Engineer: The target is a member of the proteins of 100 residues with WXG.

Target sequence: MAIWGADVQQLKTLGSKLQAGSNEIEQQRNTLNKVLHSTDWKGPDADRFRNEWQSQHMTALQKVAQALDEAGKKATKNANEQEQASH

Starting minibinder: MSEEERDEEDVELKNLVQPVFDLAGSLLVRILRPVPKPGPSPGERRRLEHAIEQMLETFEEISESVAEI

Here is the predicted structure of the unmutated complex.
Amino acid sequence: MAIWGADVQQLKTLGSKLQAGSNEIEQQRNTLNKVLHSTDWKGPDADRFRNEWQSQHMTALQKVAQALDEAGKKATKNANEQEQASH
Amino acid sequence: MSEEERDEEDVELKNLVQPVFDLAGSLLVRILRPVPKPGPSPGERRRLEHAIEQMLETFEEISESVAEI
Repeated sequence: MAIWGADVQQLKTLGSKLQAGSNEIEQQRNTLNKVLHSTDWKGPDADRFRNEWQSQHMTALQKVAQALDEAGKKATKNANEQEQASH
Repeated sequence: MSEEERDEEDVELKNLVQPVFDLAGSLLVRILRPVPKPGPSPGERRRLEHAIEQMLETFEEISESVAEI
């Protein structure tokens, strides 16, 4: 990751926000799953959405959270390396 | 960061937010229909909408942090 003009603190902040975003996606994925399983929503629309949730949306959100987590660790690592190199 | 590398980061963020938009389109359209069908309660609808809003807000916060760099 090239970081022309960025300071170390801005990269650390980005890493922190990426990690927080990953946790937020996972938390809200869990909330959605709980509400969808507890609700008395029935009928063909509900059945079709639950199938989409199980086969598509839940997995897609998991992959988003994984990508944000990996990006956050990379940003933090780059910030730490930049800080060490500036001595 | 070069303009090309910044543009690539912006494209990556847009690709990561798309699954949340897909979910919102699939779910919220179904629960906001005016046809009288059984659906989630008003409280359950607010919880579903809030969860989607929170996920979208996290992407806004990340985008703001990228812009500061």

Analyst: All structures and binding outcomes here are computational estimates, not measurements.

Engineer: What does L27I do in the binder's first helix?

Analyst: Predicted binding hardly changes, so the starting design remains the current lead. Isoleucine keeps leucine's contact with target F49 but loses target W41. A new backbone hydrogen bond from binder P38 to that tryptophan may compensate.

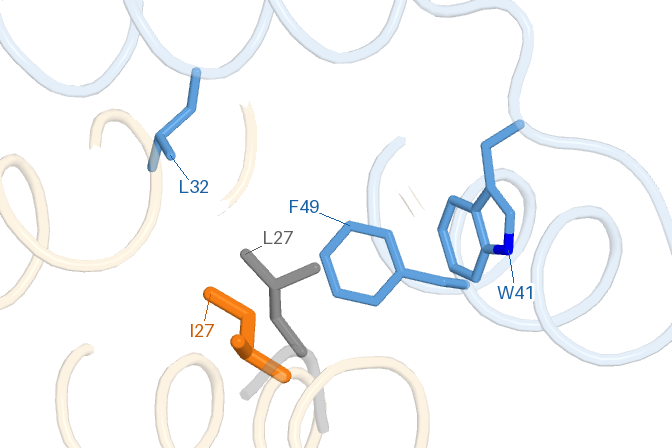
L27I near target L32, W41 and F49, with the old side chain gray, the new one orange and target residues blue. Dashes in these pictures mark polar contacts in a single prediction; only those that persist from model to model count as bonds in the text.

Engineer: And E5D/L16Q/L23Y, in the same helix?

Analyst: Predicted affinity falls sharply. Binder residue 16 leaves target A67 and L68 for K74, and residue 23 leaves target F49, W53 and H57 for A60 and V64. Replacing two interface leucines with more polar side chains may explain the shifted pose, since residue 5 has no stable contact either way.

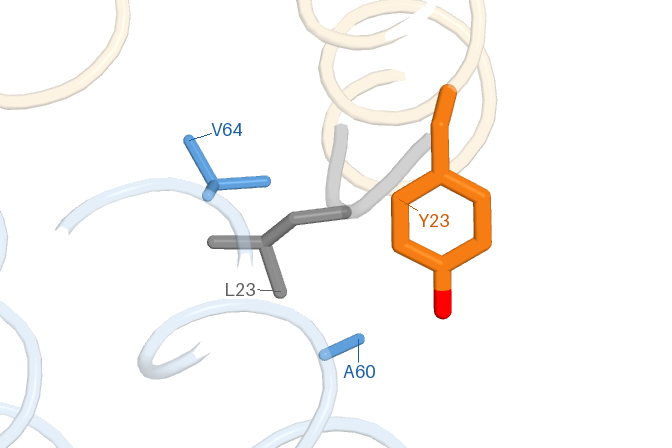
L23Y beside target A60 and V64, with the old binder overlaid on the new pose.

Engineer: What about E9Q/P38L/P40R?

Analyst: This is predicted to boost binding and becomes the current lead. Binder Q9 gains hydrogen bonds to target N78 and E81, an acid that glutamate might repel. Where proline only grazed target W41, leucine nestles against L36, W41 and F49. In the binder's loop, R40 trades packing on target W41 for a hydrogen bond to the D40 backbone. The pose also shifts, and no substitution can take sole credit.

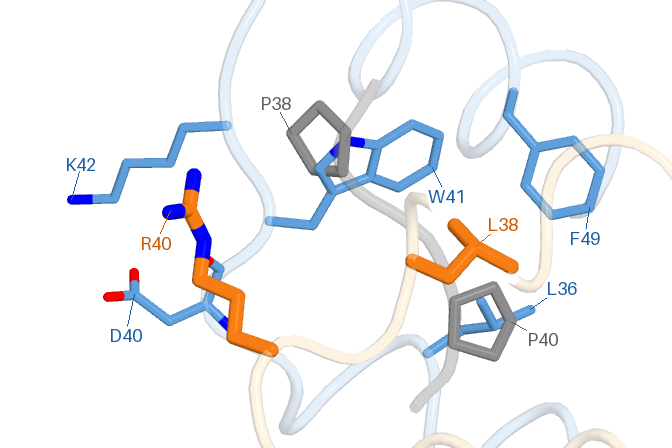
P38L/P40R near target L36, D40, W41 and F49, with the old binder overlaid on the new pose.

Engineer: Building on that, how does R47Y fare in the second helix?

Analyst: It gives a predicted loss. Tyrosine keeps arginine's contact with target V35 and adds T31, while binder I69 loses target Q10. The contacts don't clearly explain the result.

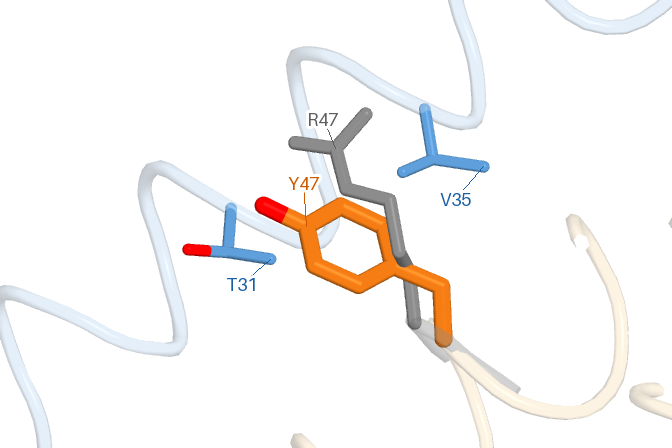
R47Y beside target T31 and V35.

Engineer: What happens with L13Q/R40S/F59L?

Analyst: The predicted loss is large, and no reliable pose emerges. In the current lead, binder L13 rests on target K74 and A75, binder R40 bonds to the target's backbone, and binder F59 meets target I25, V64 and L68. Weaker hydrophobic packing is a plausible cause.

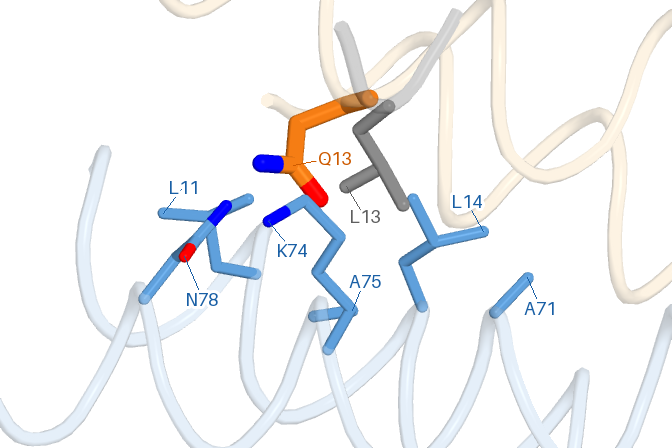
L13Q overlaid on the earlier pose, near target L14, A71, K74 and A75.

Engineer: And D10H/L38R?

Analyst: Predicted affinity falls. Histidine sits more firmly against target L11, but arginine keeps none of leucine's contacts with target L36, T39, W41 and F49. That largely nonpolar patch probably suits a charged side chain poorly.

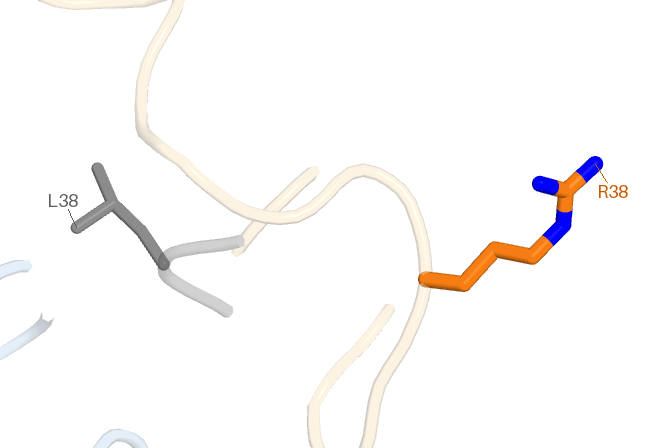
L38R, with the old binder overlaid on the new pose and no target residue close enough to draw.

Engineer: What does Q9A/R30A do?

Analyst: It is predicted to diminish binding. Binder A9 cannot make glutamine's hydrogen bonds to target N78 and E81. Binder residue 30 only brushes target F49 and H57 before and after, so the missing bonds are the likelier cause.

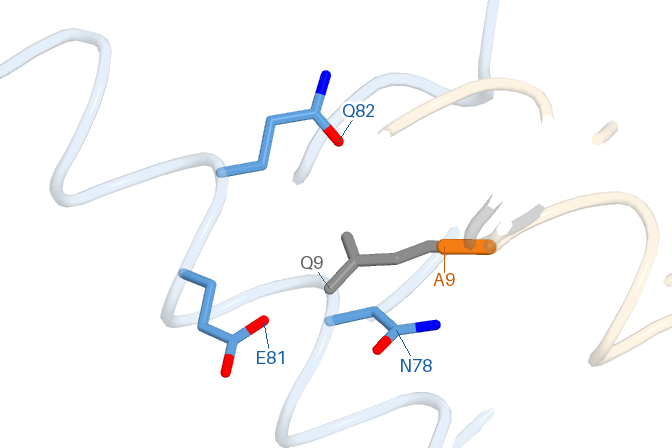
Q9A near target N78, E81 and Q82.

Engineer: How about V17H, midway along the first helix?

Analyst: Predicted binding drops steeply, leaving no dependable pose. Valine only skims target L18 and A71, but this nonpolar spot may have no room for a larger, polar ring.

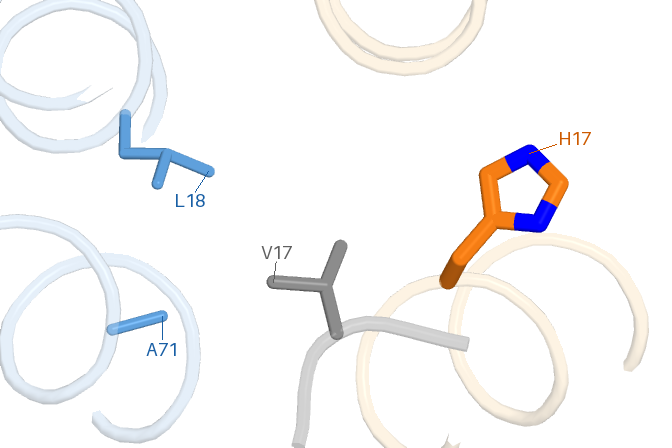
V17H beside target L18 and A71.

Engineer: What comes of R6A/K37R?

Analyst: Predicted affinity holds steady, and the current lead stays. Alanine gives up target W4 and most contact with Q82. Binder residue 37 stops packing against target W41 but keeps its backbone hydrogen bond there. Neither original side chain seems essential.

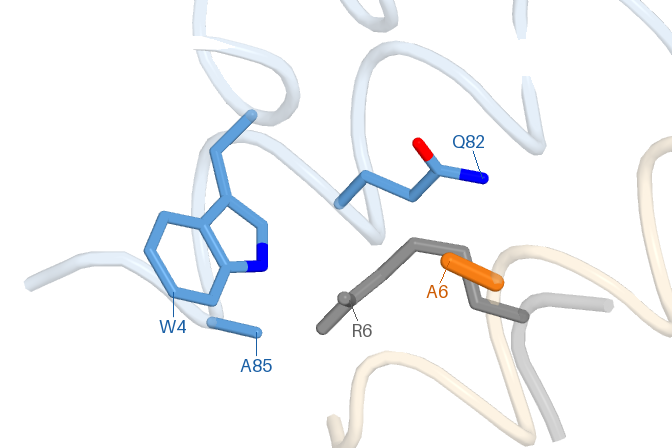
R6A near target W4, Q82 and A85.

Engineer: And K37E/M55F?

Analyst: That brings a large predicted loss, with no trustworthy pose. Binder M55 normally lies against target I25 and Q28, where a rigid ring may fit worse than flexible methionine. The charge reversal beside target W41 could also contribute.

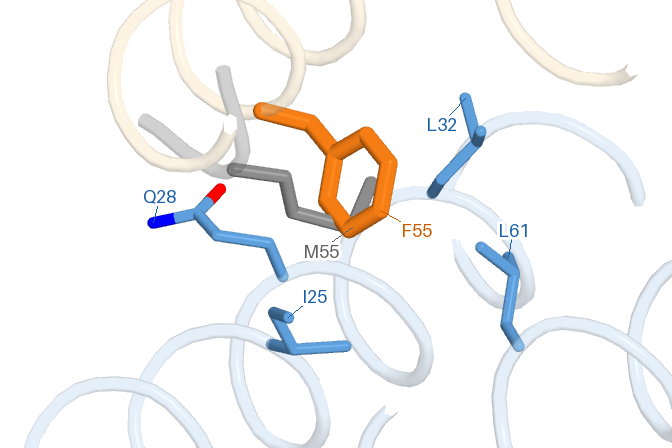
M55F among target I25, Q28, L32 and L61.

Engineer: What about E44Q/T58S in the second helix?

Analyst: Predicted binding is about level, so neither is kept. Glutamine still touches target T39 but moves its hydrogen bond to the S38 backbone, and serine meets target E24 instead of G21. Binder position 44 apparently can do without a charge.

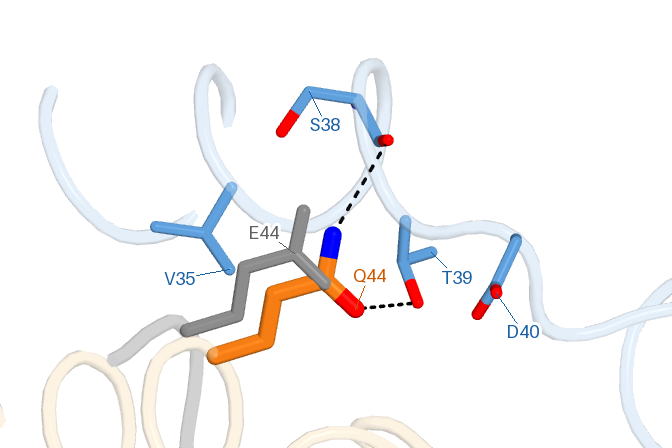
E44Q near target V35, S38, T39 and D40.

Engineer: How does the Q9N/F59L trial go?

Analyst: It is a predicted loss. The shorter asparagine touches target N78 but loses the hydrogen bonds to it and E81. Leucine hardly reaches target I25 and L68 and misses V64, all of which phenylalanine covered. Reach may matter at both positions.

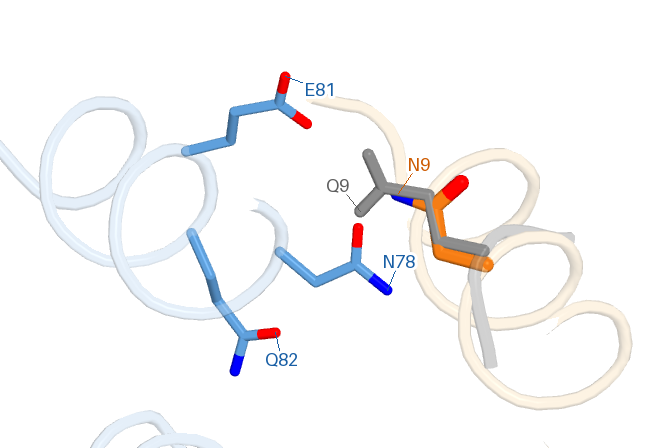
Q9N near target N78, E81 and Q82.

Engineer: And R6H/L27Y/I69V?

Analyst: Predicted affinity falls a long way. In the current lead, binder L27 lies against target H57, A60 and L61; tyrosine hydrogen-bonds to H57 but loses L61. Binder H6 loses target W4, while valine preserves isoleucine's contacts. The bulky tyrosine may unsettle the first helix, whose bond to target E81 also disappears, but its effect isn't isolated.

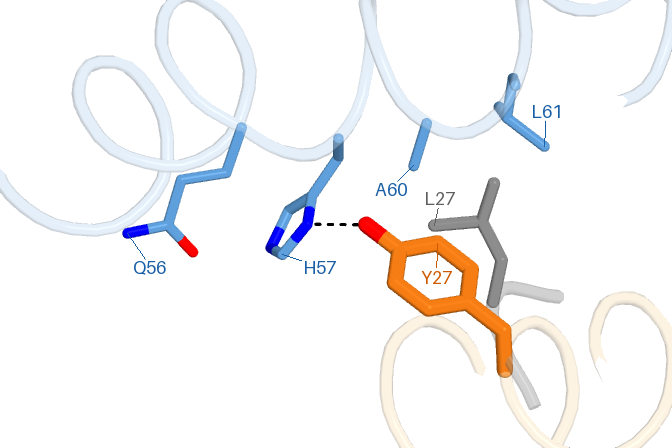
L27Y beside target Q56, H57, A60 and L61.

Engineer: What does A51M/Q54N/I69E do?

Analyst: It is predicted to diminish binding greatly, and the pose is uncertain. Methionine may crowd target Q28 and L32 where alanine fitted, and asparagine may fall short of Q28. Glutamate puts a charge where isoleucine covered target Q10, L11 and L14. Any of these could be responsible.

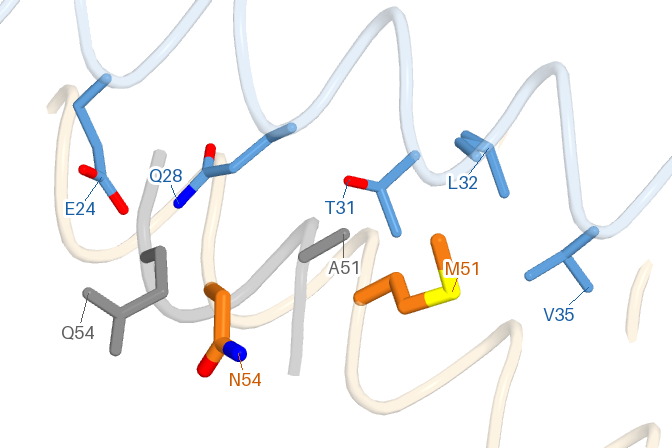
A51M/Q54N near target E24, Q28, T31, L32 and V35.

Engineer: How about Q9R/E44S?

Analyst: Predicted affinity falls. Arginine hydrogen-bonds to target Q82 instead of N78 and E81, whereas serine retains glutamate's bond and packing with target T39. That points toward binder position 9, though some packing is lost elsewhere too.

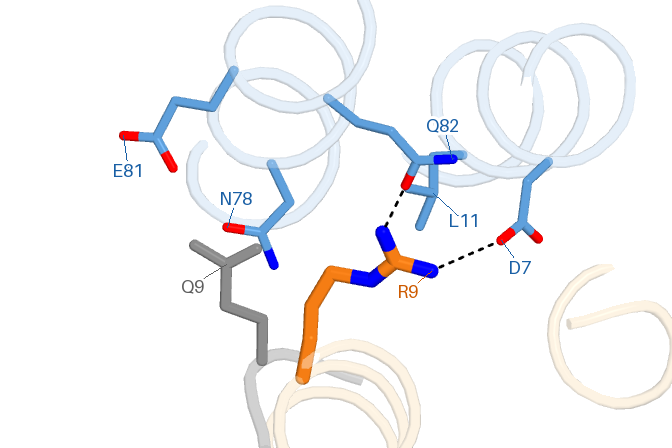
Q9R near target D7, L11, N78, E81 and Q82.

Engineer: What happens with E12K/L23I/G39A?

Analyst: A large predicted loss follows. Lysine removes binder E12's salt bridge to target K74 and may repel it. Isoleucine, branched nearer the backbone than leucine, only grazes target V64, and alanine in the loop just brushes target T39 and W41. The first two substitutions look the likelier causes.

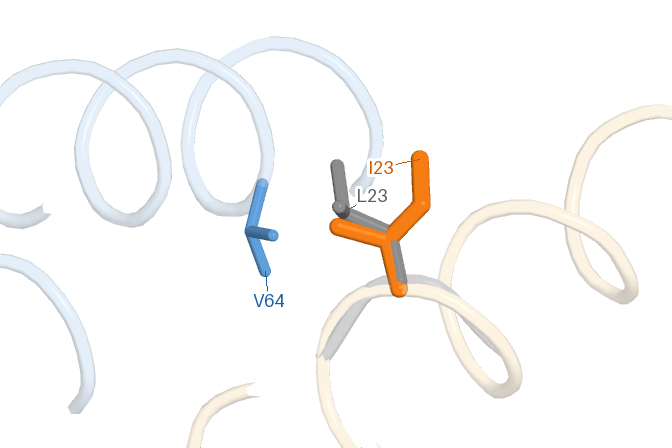
L23I beside target V64.

Engineer: And D10N/E44D?

Analyst: Predicted affinity rises, making this the current lead. Binder residue 10, previously just skimming target L11, now hydrogen-bonds to target Q82, as does binder Q9. The shorter acid at position 44 keeps its bond to target T39 and adds packing against V35. Either substitution or both may help.

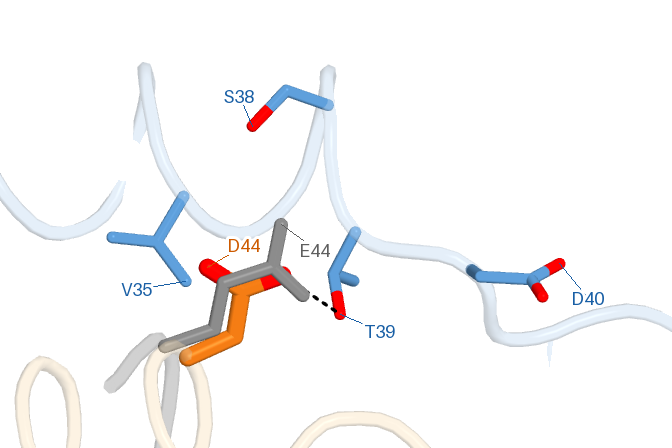
E44D near target V35, S38, T39 and D40.

Engineer: What does G39M do in the loop?

Analyst: It yields a predicted gain and is carried forward. Glycine had no lasting contact, whereas methionine lies against target T39 and W41, plausibly covering exposed nonpolar surface. Nearby packing rearranges too: binder V35 gains target W41 and F49, and binder L32 replaces binder I31 against target W53.

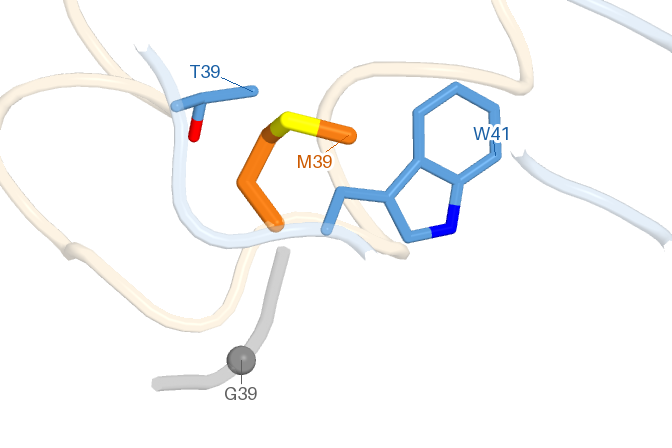
G39M beside target T39 and W41, with the old binder overlaid on the new pose.

Engineer: Which design is best overall?

Analyst: The one carrying E9Q/D10N/P38L/G39M/P40R/E44D, with a large predicted gain over the start and a confidently modelled interface.

Its sequence: MSEEERDEQNVELKNLVQPVFDLAGSLLVRILRPVPKLMRSPGDRRRLEHAIEQMLETFEEISESVAEI

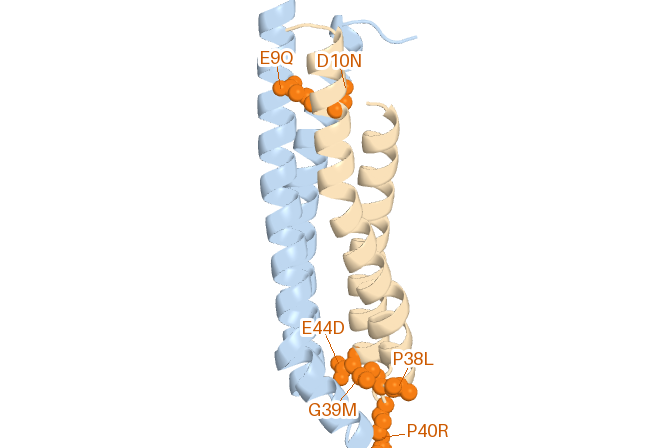
The final complex, with the target pale blue, the binder pale orange and substituted side chains as orange spheres.

Engineer: So what does this target want from a binder?

Analyst: The predictions favor two helices with a closely fitted hydrophobic face. Binder L13, L16, V20, L23 and L27 follow the target from H57 to A75. Binder L48, A51, M55, I62 and I69 follow it from L36 back to Q10, and the binder's aromatic F59 bridges both target helices. Around target W41, nonpolar side chains at binder positions 38 and 39 are favored, though only methionine 39 is tested alone.

Polar contacts complete the modelled interface: binder Q9 and N10 offer amides to the target's N78, E81 and Q82 patch, binder E12 pairs with target K74, and binder D44 bonds to target T39.

The predictions argue against histidine at binder position 17 and tyrosine at 47. More tentatively, because these substitutions come in groups, they disfavor putting polar or bulkier residues on the hydrophobic face, shrinking binder F59, replacing binder Q9, or reversing the charge at position 12.